Designing a nanobody against Pseudomonas thioredoxin 1

The nanobody covers a patch near the C-terminus of Pseudomonas thioredoxin 1, made up of a strand, a short loop and a helix. Acidic side chains border its nonpolar centre.

Target sequence: MGVANTVIHDLNEYQRILKEHPLVIVLFTSPSCSACLGADKKFNAVAEKYAGRVKSLLLDPSQTPRIDEVDGTPTLLVYEKGDRVEILHGIGAPDEQQNLLECVFSDYAP

Starting nanobody: EVQLVESGGGLVQAGGSLRLSCVASGITLSGLPLAWYRQPPGNERDWVATIRRTTLLYADSVKGRFTVSRDNAKNTLYLQMNSLEPEDTATYYCWDYNHDIWGQGTLVTVSS

Co-folded model of the target and the binder:
Amino acid sequence: MGVANTVIHDLNEYQRILKEHPLVIVLFTSPSCSACLGADKKFNAVAEKYAGRVKSLLLDPSQTPRIDEVDGTPTLLVYEKGDRVEILHGIGAPDEQQNLLECVFSDYAP
Amino acid sequence: EVQLVESGGGLVQAGGSLRLSCVASGITLSGLPLAWYRQPPGNERDWVATIRRTTLLYADSVKGRFTVSRDNAKNTLYLQMNSLEPEDTATYYCWDYNHDIWGQGTLVTVSS
Repeated sequence: MGVANTVIHDLNEYQRILKEHPLVIVLFTSPSCSACLGADKKFNAVAEKYAGRVKSLLLDPSQTPRIDEVDGTPTLLVYEKGDRVEILHGIGAPDEQQNLLECVFSDYAP
Repeated sequence: EVQLVESGGGLVQAGGSLRLSCVASGITLSGLPLAWYRQPPGNERDWVATIRRTTLLYADSVKGRFTVSRDNAKNTLYLQMNSLEPEDTATYYCWDYNHDIWGQGTLVTVSS
């Protein structure tokens, strides 16, 4: 399963996932976030193409322990070998999001 | 202190061209995902263009007329606007996805 719509209650579990996978991409969204409308479907669609190469997580910050620099939604984080290598404070306007997400995934997992 | 400063706006007749600049200080723009947005009078900000790494993305309304580019030596993001239409009238902003920072904007007025 390339994308998990998962609840992670424990920061140690979050860190364990980062250690277990060479490449992890996380999108934080929330049901109350108007800018997130449709972002979960777009993220899931793109992430499915990279199943097995990218560990993809779709998380709600209200259901997740506090992660540094996640101050709003949507927020995208990229981790390589447990290190955060990119943060996006927003994944763009609705008509931009699909293409931007595809560029992010393809850049790390060509 | 990180700052983005837009310039190059002005009054231009329909069909004309302008080049906007966004100069950064306190950060190096090379490799950063950056965007241009615009806010027409009395309206919300609309996405115009994004540059990320080697990828260029454009809103349909400007595709073919506008070109986003970056000059790393000058730490500057550009927006070349050609075949301007009155509907392009707006305050144009540059935005840095990584640092969540906006510039102050530069006004473009396109007269018929």

Residues are numbered sequentially along each chain, without an antibody numbering scheme. At the start, the binder's CDR3 meets the target's strand (Glu86 to His89), while CDR2 and the neighbouring framework lie against the helix (Asp95 to Tyr108). All structures and changes in binding described here come from computation, not experiment. Each round makes swaps in the parent sequence, the best design so far, and is compared with it.

Round 1. R52W and R53I, both in CDR2, greatly reduce predicted binding. In the parent, Arg52 forms salt bridges with the target's Glu86 and Asp107, and Arg53 also pairs with Asp107. The variant has no reliable modelled pose, plausibly because neither replacement can complement these acids.

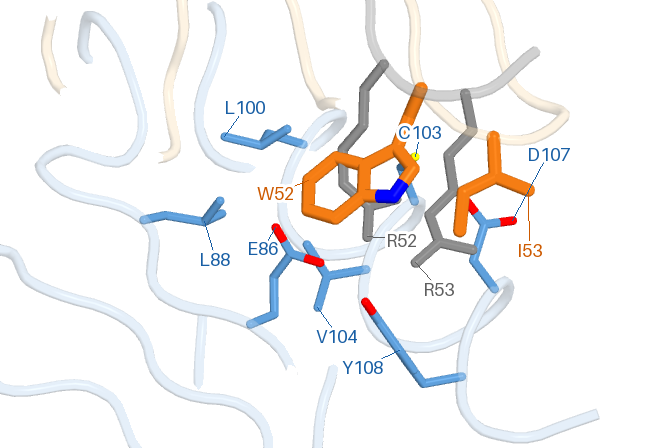
R52W and R53I near target Glu86, Asp107 and Tyr108, with old side chains gray, new ones orange and target residues blue. Dashes in these pictures mark polar contacts in a single prediction; the text follows the consensus of the predictions, so the two can differ.

Round 2. R52H with L57H gives a far poorer predicted binder, with no dependable placement on the target. Histidine is shorter than arginine and mostly uncharged, and it is more polar than Leu57, which rests on the target's Asn99 and Leu100. Either mismatch could contribute.

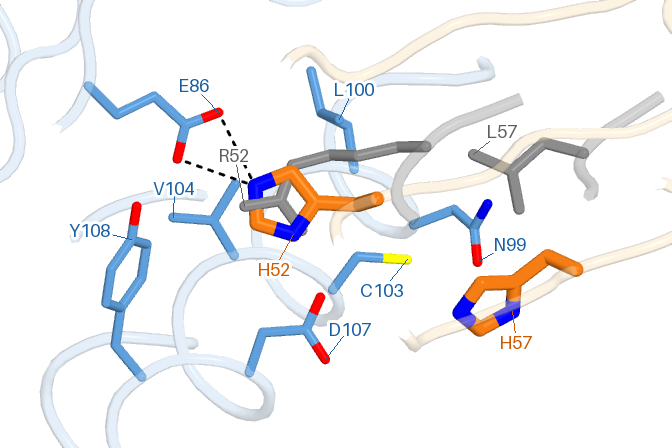
R52H and L57H near target Glu86, Asn99, Leu100 and Asp107.

Round 3. R52P alone is predicted to be strongly deleterious, and the pose is again uncertain. Besides its salt bridges, Arg52 lies against the target's Val104 and hydrogen-bonds to the backbone of Cys103. Proline lacks that reach and charge, and may also distort CDR2.

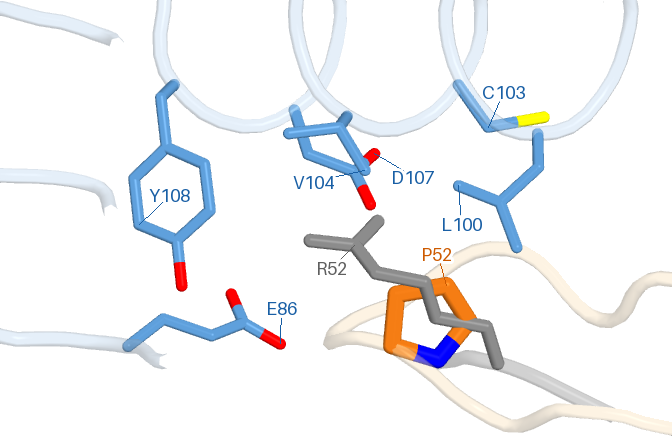
R52P near target Glu86, Cys103, Val104 and Asp107.

Round 4. W95Q and N98R, in CDR3, are expected to hurt. Trp95 and the backbone of Asn98 both engage the target's His89 in the parent. Gln95 only grazes it, Arg98 reaches to target Val85 instead, and the binder shifts. A weakened hold on His89 may be the cause.

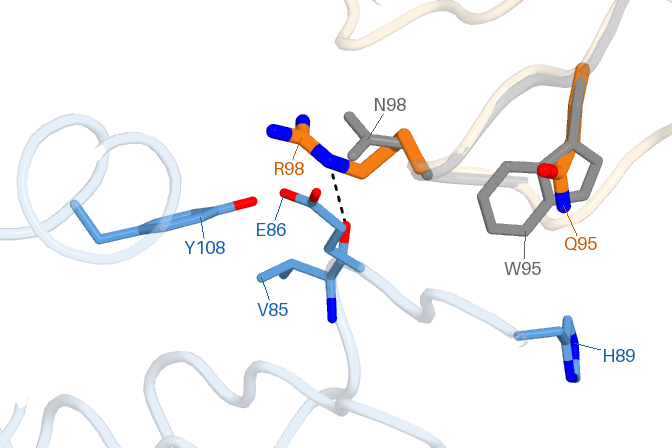
W95Q and N98R near target Val85 and His89, with the old binder overlaid on the new pose.

Round 5. With T55L and Y97G, predicted binding is reduced. Tyr97 sits on the target's Leu88 and Leu100, hydrogen-bonds to Glu96 and pairs backbone to backbone with His89. Flexible Gly97 keeps none of this, suggesting a lost anchor. The binder shifts, and Leu55 meets target Leu100, whereas Thr55 touches Cys103.

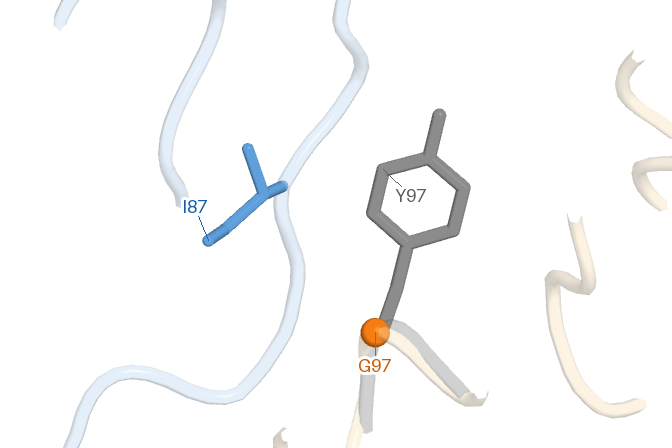
Y97G near target Ile87, with the old binder overlaid on the new pose.

Round 6. R52G plus Y97H makes a poorer predicted binder. His97 preserves the hydrogen bonds to the target's His89 and Glu96, but Gly52 forms no salt bridges, and binder Arg53 loses its own to Asp107. Lost charge pairing is a likely cause. Since a pose survives with glycine, the earlier replacements at 52 may also have fitted badly.

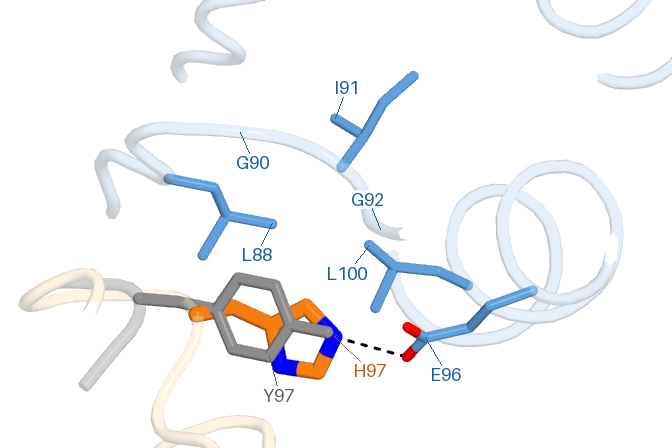
Y97H near target Leu88, Glu96 and Leu100.

Round 7. S30R and T55H improve predicted binding, and both enter the parent sequence. His55 keeps threonine's contact with the target's Cys103 and adds a hydrogen bond to Asp107, which may explain the gain. Position 30, in CDR1, has no stable contact before or after, though added positive charge could suit this acidic patch. Neither swap is tested alone.

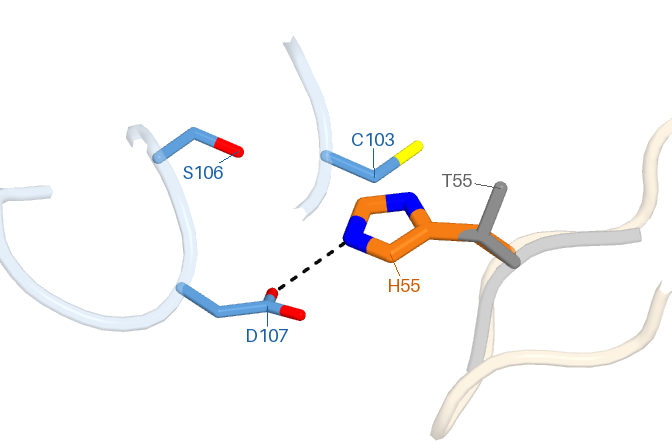
T55H near target Cys103, Ser106 and Asp107.

Round 8. D100G is predicted to be beneficial and is carried forward. The binder's Asp100 leans on target His89, which glycine scarcely touches. Elsewhere, binder Pro33 and Tyr97 regain contacts with target Leu88 that lapsed in round 7, while Asn98 loses hydrogen bonds to the strand. Removing a negative charge near an acidic surface may be what helps.

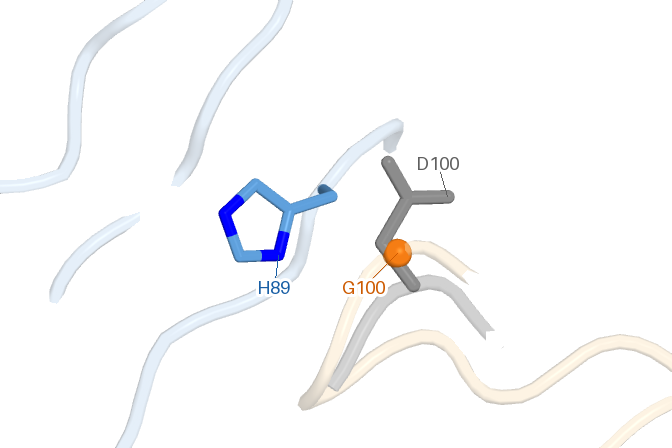
D100G beside target His89.

Round 9. P33T with T54E gives a better predicted binder, which becomes the parent sequence. Pro33 rests on the target's Leu88, whereas Thr33 only brushes it, and position 54 has no lasting contact either way. Binder Asn98 recovers its hydrogen bonds to target Glu86 and the Ile87 backbone, but the swapped residues' own contacts do not explain the gain.

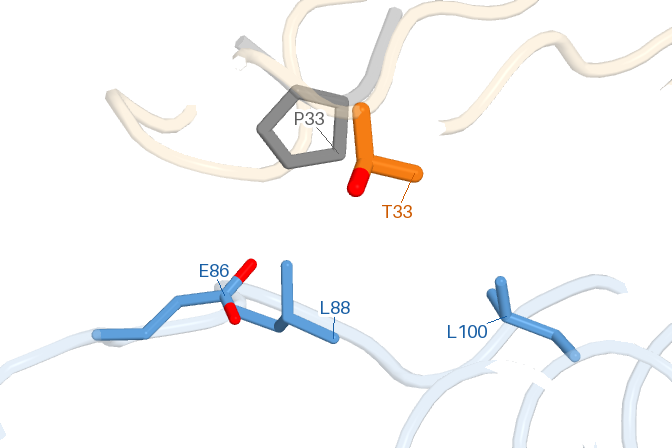
P33T near target Glu86, Leu88 and Leu100.

Round 10. W95F leaves predicted binding essentially unchanged and is not adopted. The smaller ring makes only glancing contact with the target's His89, so tryptophan's fuller packing appears dispensable, at least when an aromatic residue replaces it.

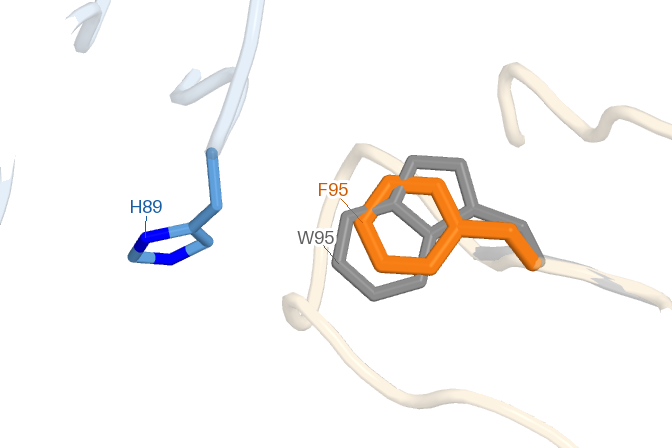
W95F beside target His89.

Round 11. L57K and Y97L together are predicted to be deleterious. Lys57 touches the target's Asn99 but gives up leucine's packing on Leu100 and Cys103. Leu97 keeps only the backbone pairing with His89, losing tyrosine's contacts with Gly90, Gly92, Glu96 and Leu100. Binder His55 also lets go of target Asp107. Thinner packing on the helix could account for the decline.

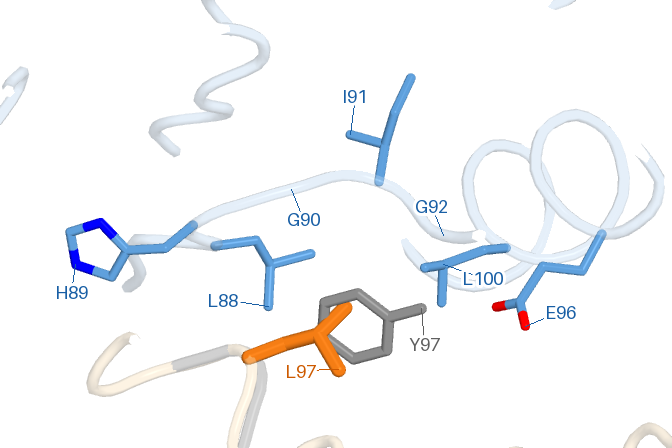
Y97L near target His89, Gly90, Glu96 and Leu100.

Round 12. L57I is predicted to be neutral, so the parent stays. Isoleucine still covers the target's Asn99 and Leu100 but misses Cys103. A similar nonpolar side chain seems sufficient here.

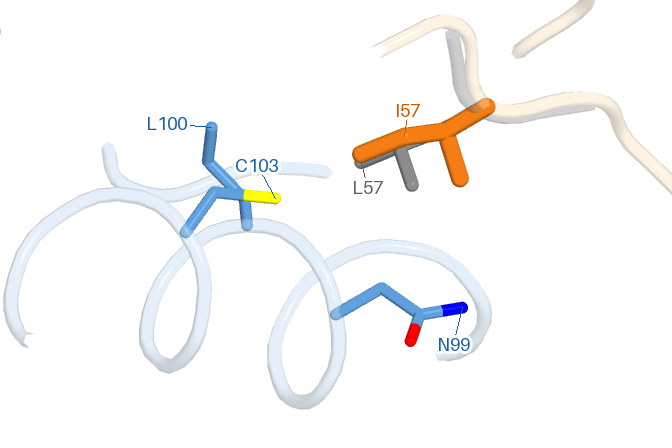
L57I near target Asn99, Leu100 and Cys103.

Round 13. Y97I with G100N is expected neither to help nor to hurt, and is not kept. Ile97 loses the hydrogen bond to the target's Glu96 but retains the backbone pairing with His89 and packs along Leu88 to Gly90. The binder's Asn100 adds contact with His89 without restoring aspartate's charge. Tyrosine thus looks replaceable, although the two swaps may offset each other.

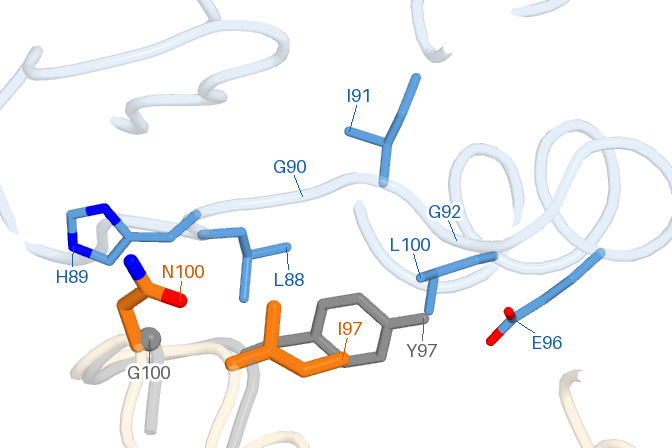
Y97I and G100N near target Leu88, His89, Gly90 and Glu96.

Round 14. Predicted binding is reduced by R52K and L57Y. Lys52 still bridges the target's Glu86 and Asp107, and Tyr57 still covers Asn99 and Leu100, though not Cys103. Binder Trp47 loses contact with target Ala93. So much survives that the contacts offer no clear explanation, and neither swap can be singled out.

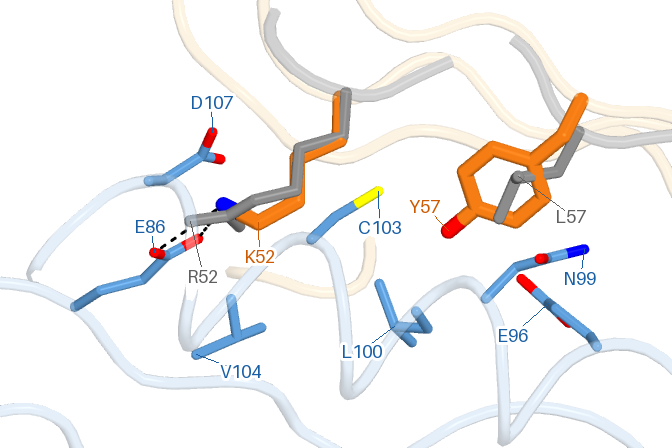
R52K and L57Y near target Glu86, Asn99, Leu100 and Asp107.

Round 15. R53V and H99R leave predicted binding about the same, and the parent is retained. Valine gives up the salt bridge to the target's Asp107, while binder residue 99 only skims target His89 before and after. That bridge may matter little, unless the new arginine compensates.

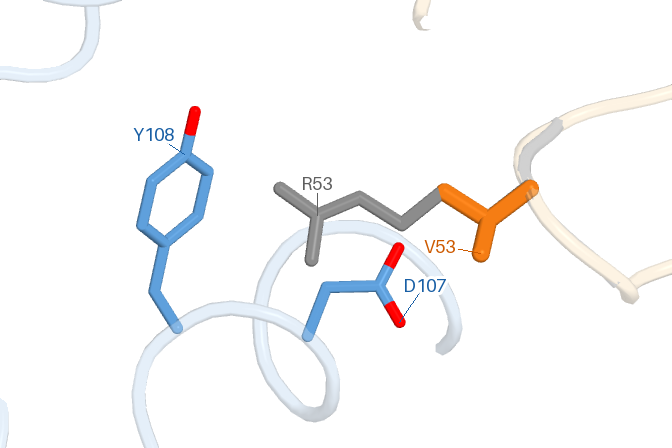
R53V near target Asp107 and Tyr108.

Round 16. R53K alone is predicted to be neutral and is not adopted. Lysine lies against the target's Asp107 without forming arginine's salt bridge. This supports the reading that the bridge is optional, perhaps because binder Arg52 and His55 already engage that acid.

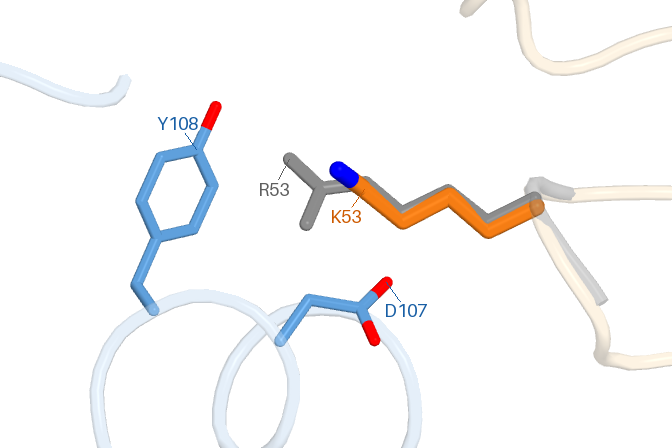
R53K near target Asp107 and Tyr108.

The best design is the one from round 9, carrying S30R, P33T, T54E, T55H and D100G. It is a far better predicted binder than the starting nanobody, and its interface is modelled with confidence.

Final nanobody: EVQLVESGGGLVQAGGSLRLSCVASGITLRGLTLAWYRQPPGNERDWVATIRREHLLYADSVKGRFTVSRDNAKNTLYLQMNSLEPEDTATYYCWDYNHGIWGQGTLVTVSS

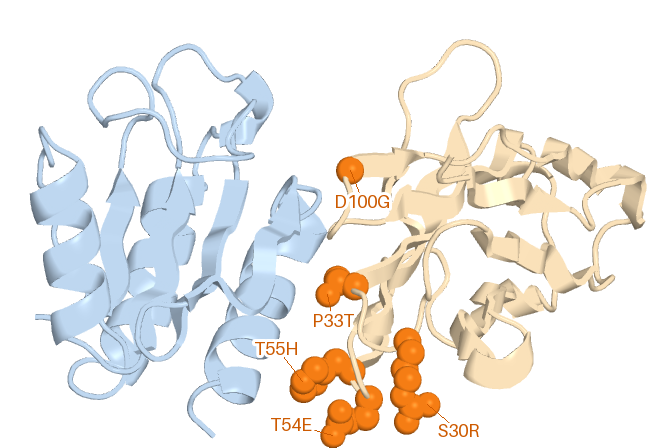
The final complex, with the target pale blue, the binder pale orange and the side chains that differ from the start as orange spheres.

Along the target's helix, the predictions favor arginine at binder position 52, spanning Asp107 and the strand's Glu86. Every design without it fares worse, although only proline is tested alone. They also favor leucine or isoleucine at 57 over target Asn99 and Leu100, and a hydrogen-bonding residue such as histidine at 55 beside Asp107. Framework residues Tyr37, Trp47 and Thr50 hydrogen-bond to target Glu96 in the final model, but are never varied.

Along the strand, the predictions favor a residue at binder position 97 that both pairs with the His89 backbone and packs against the target, as tyrosine does and isoleucine can in one combination. Asn98 supplies further hydrogen bonds, either tryptophan or phenylalanine serves at 95, and position 53 is comparatively forgiving. The choices to avoid are aspartate at binder position 100, proline at 52 and, on the weaker evidence of paired swaps, other replacements at 52, glycine at 97, and charged or aromatic side chains at 57.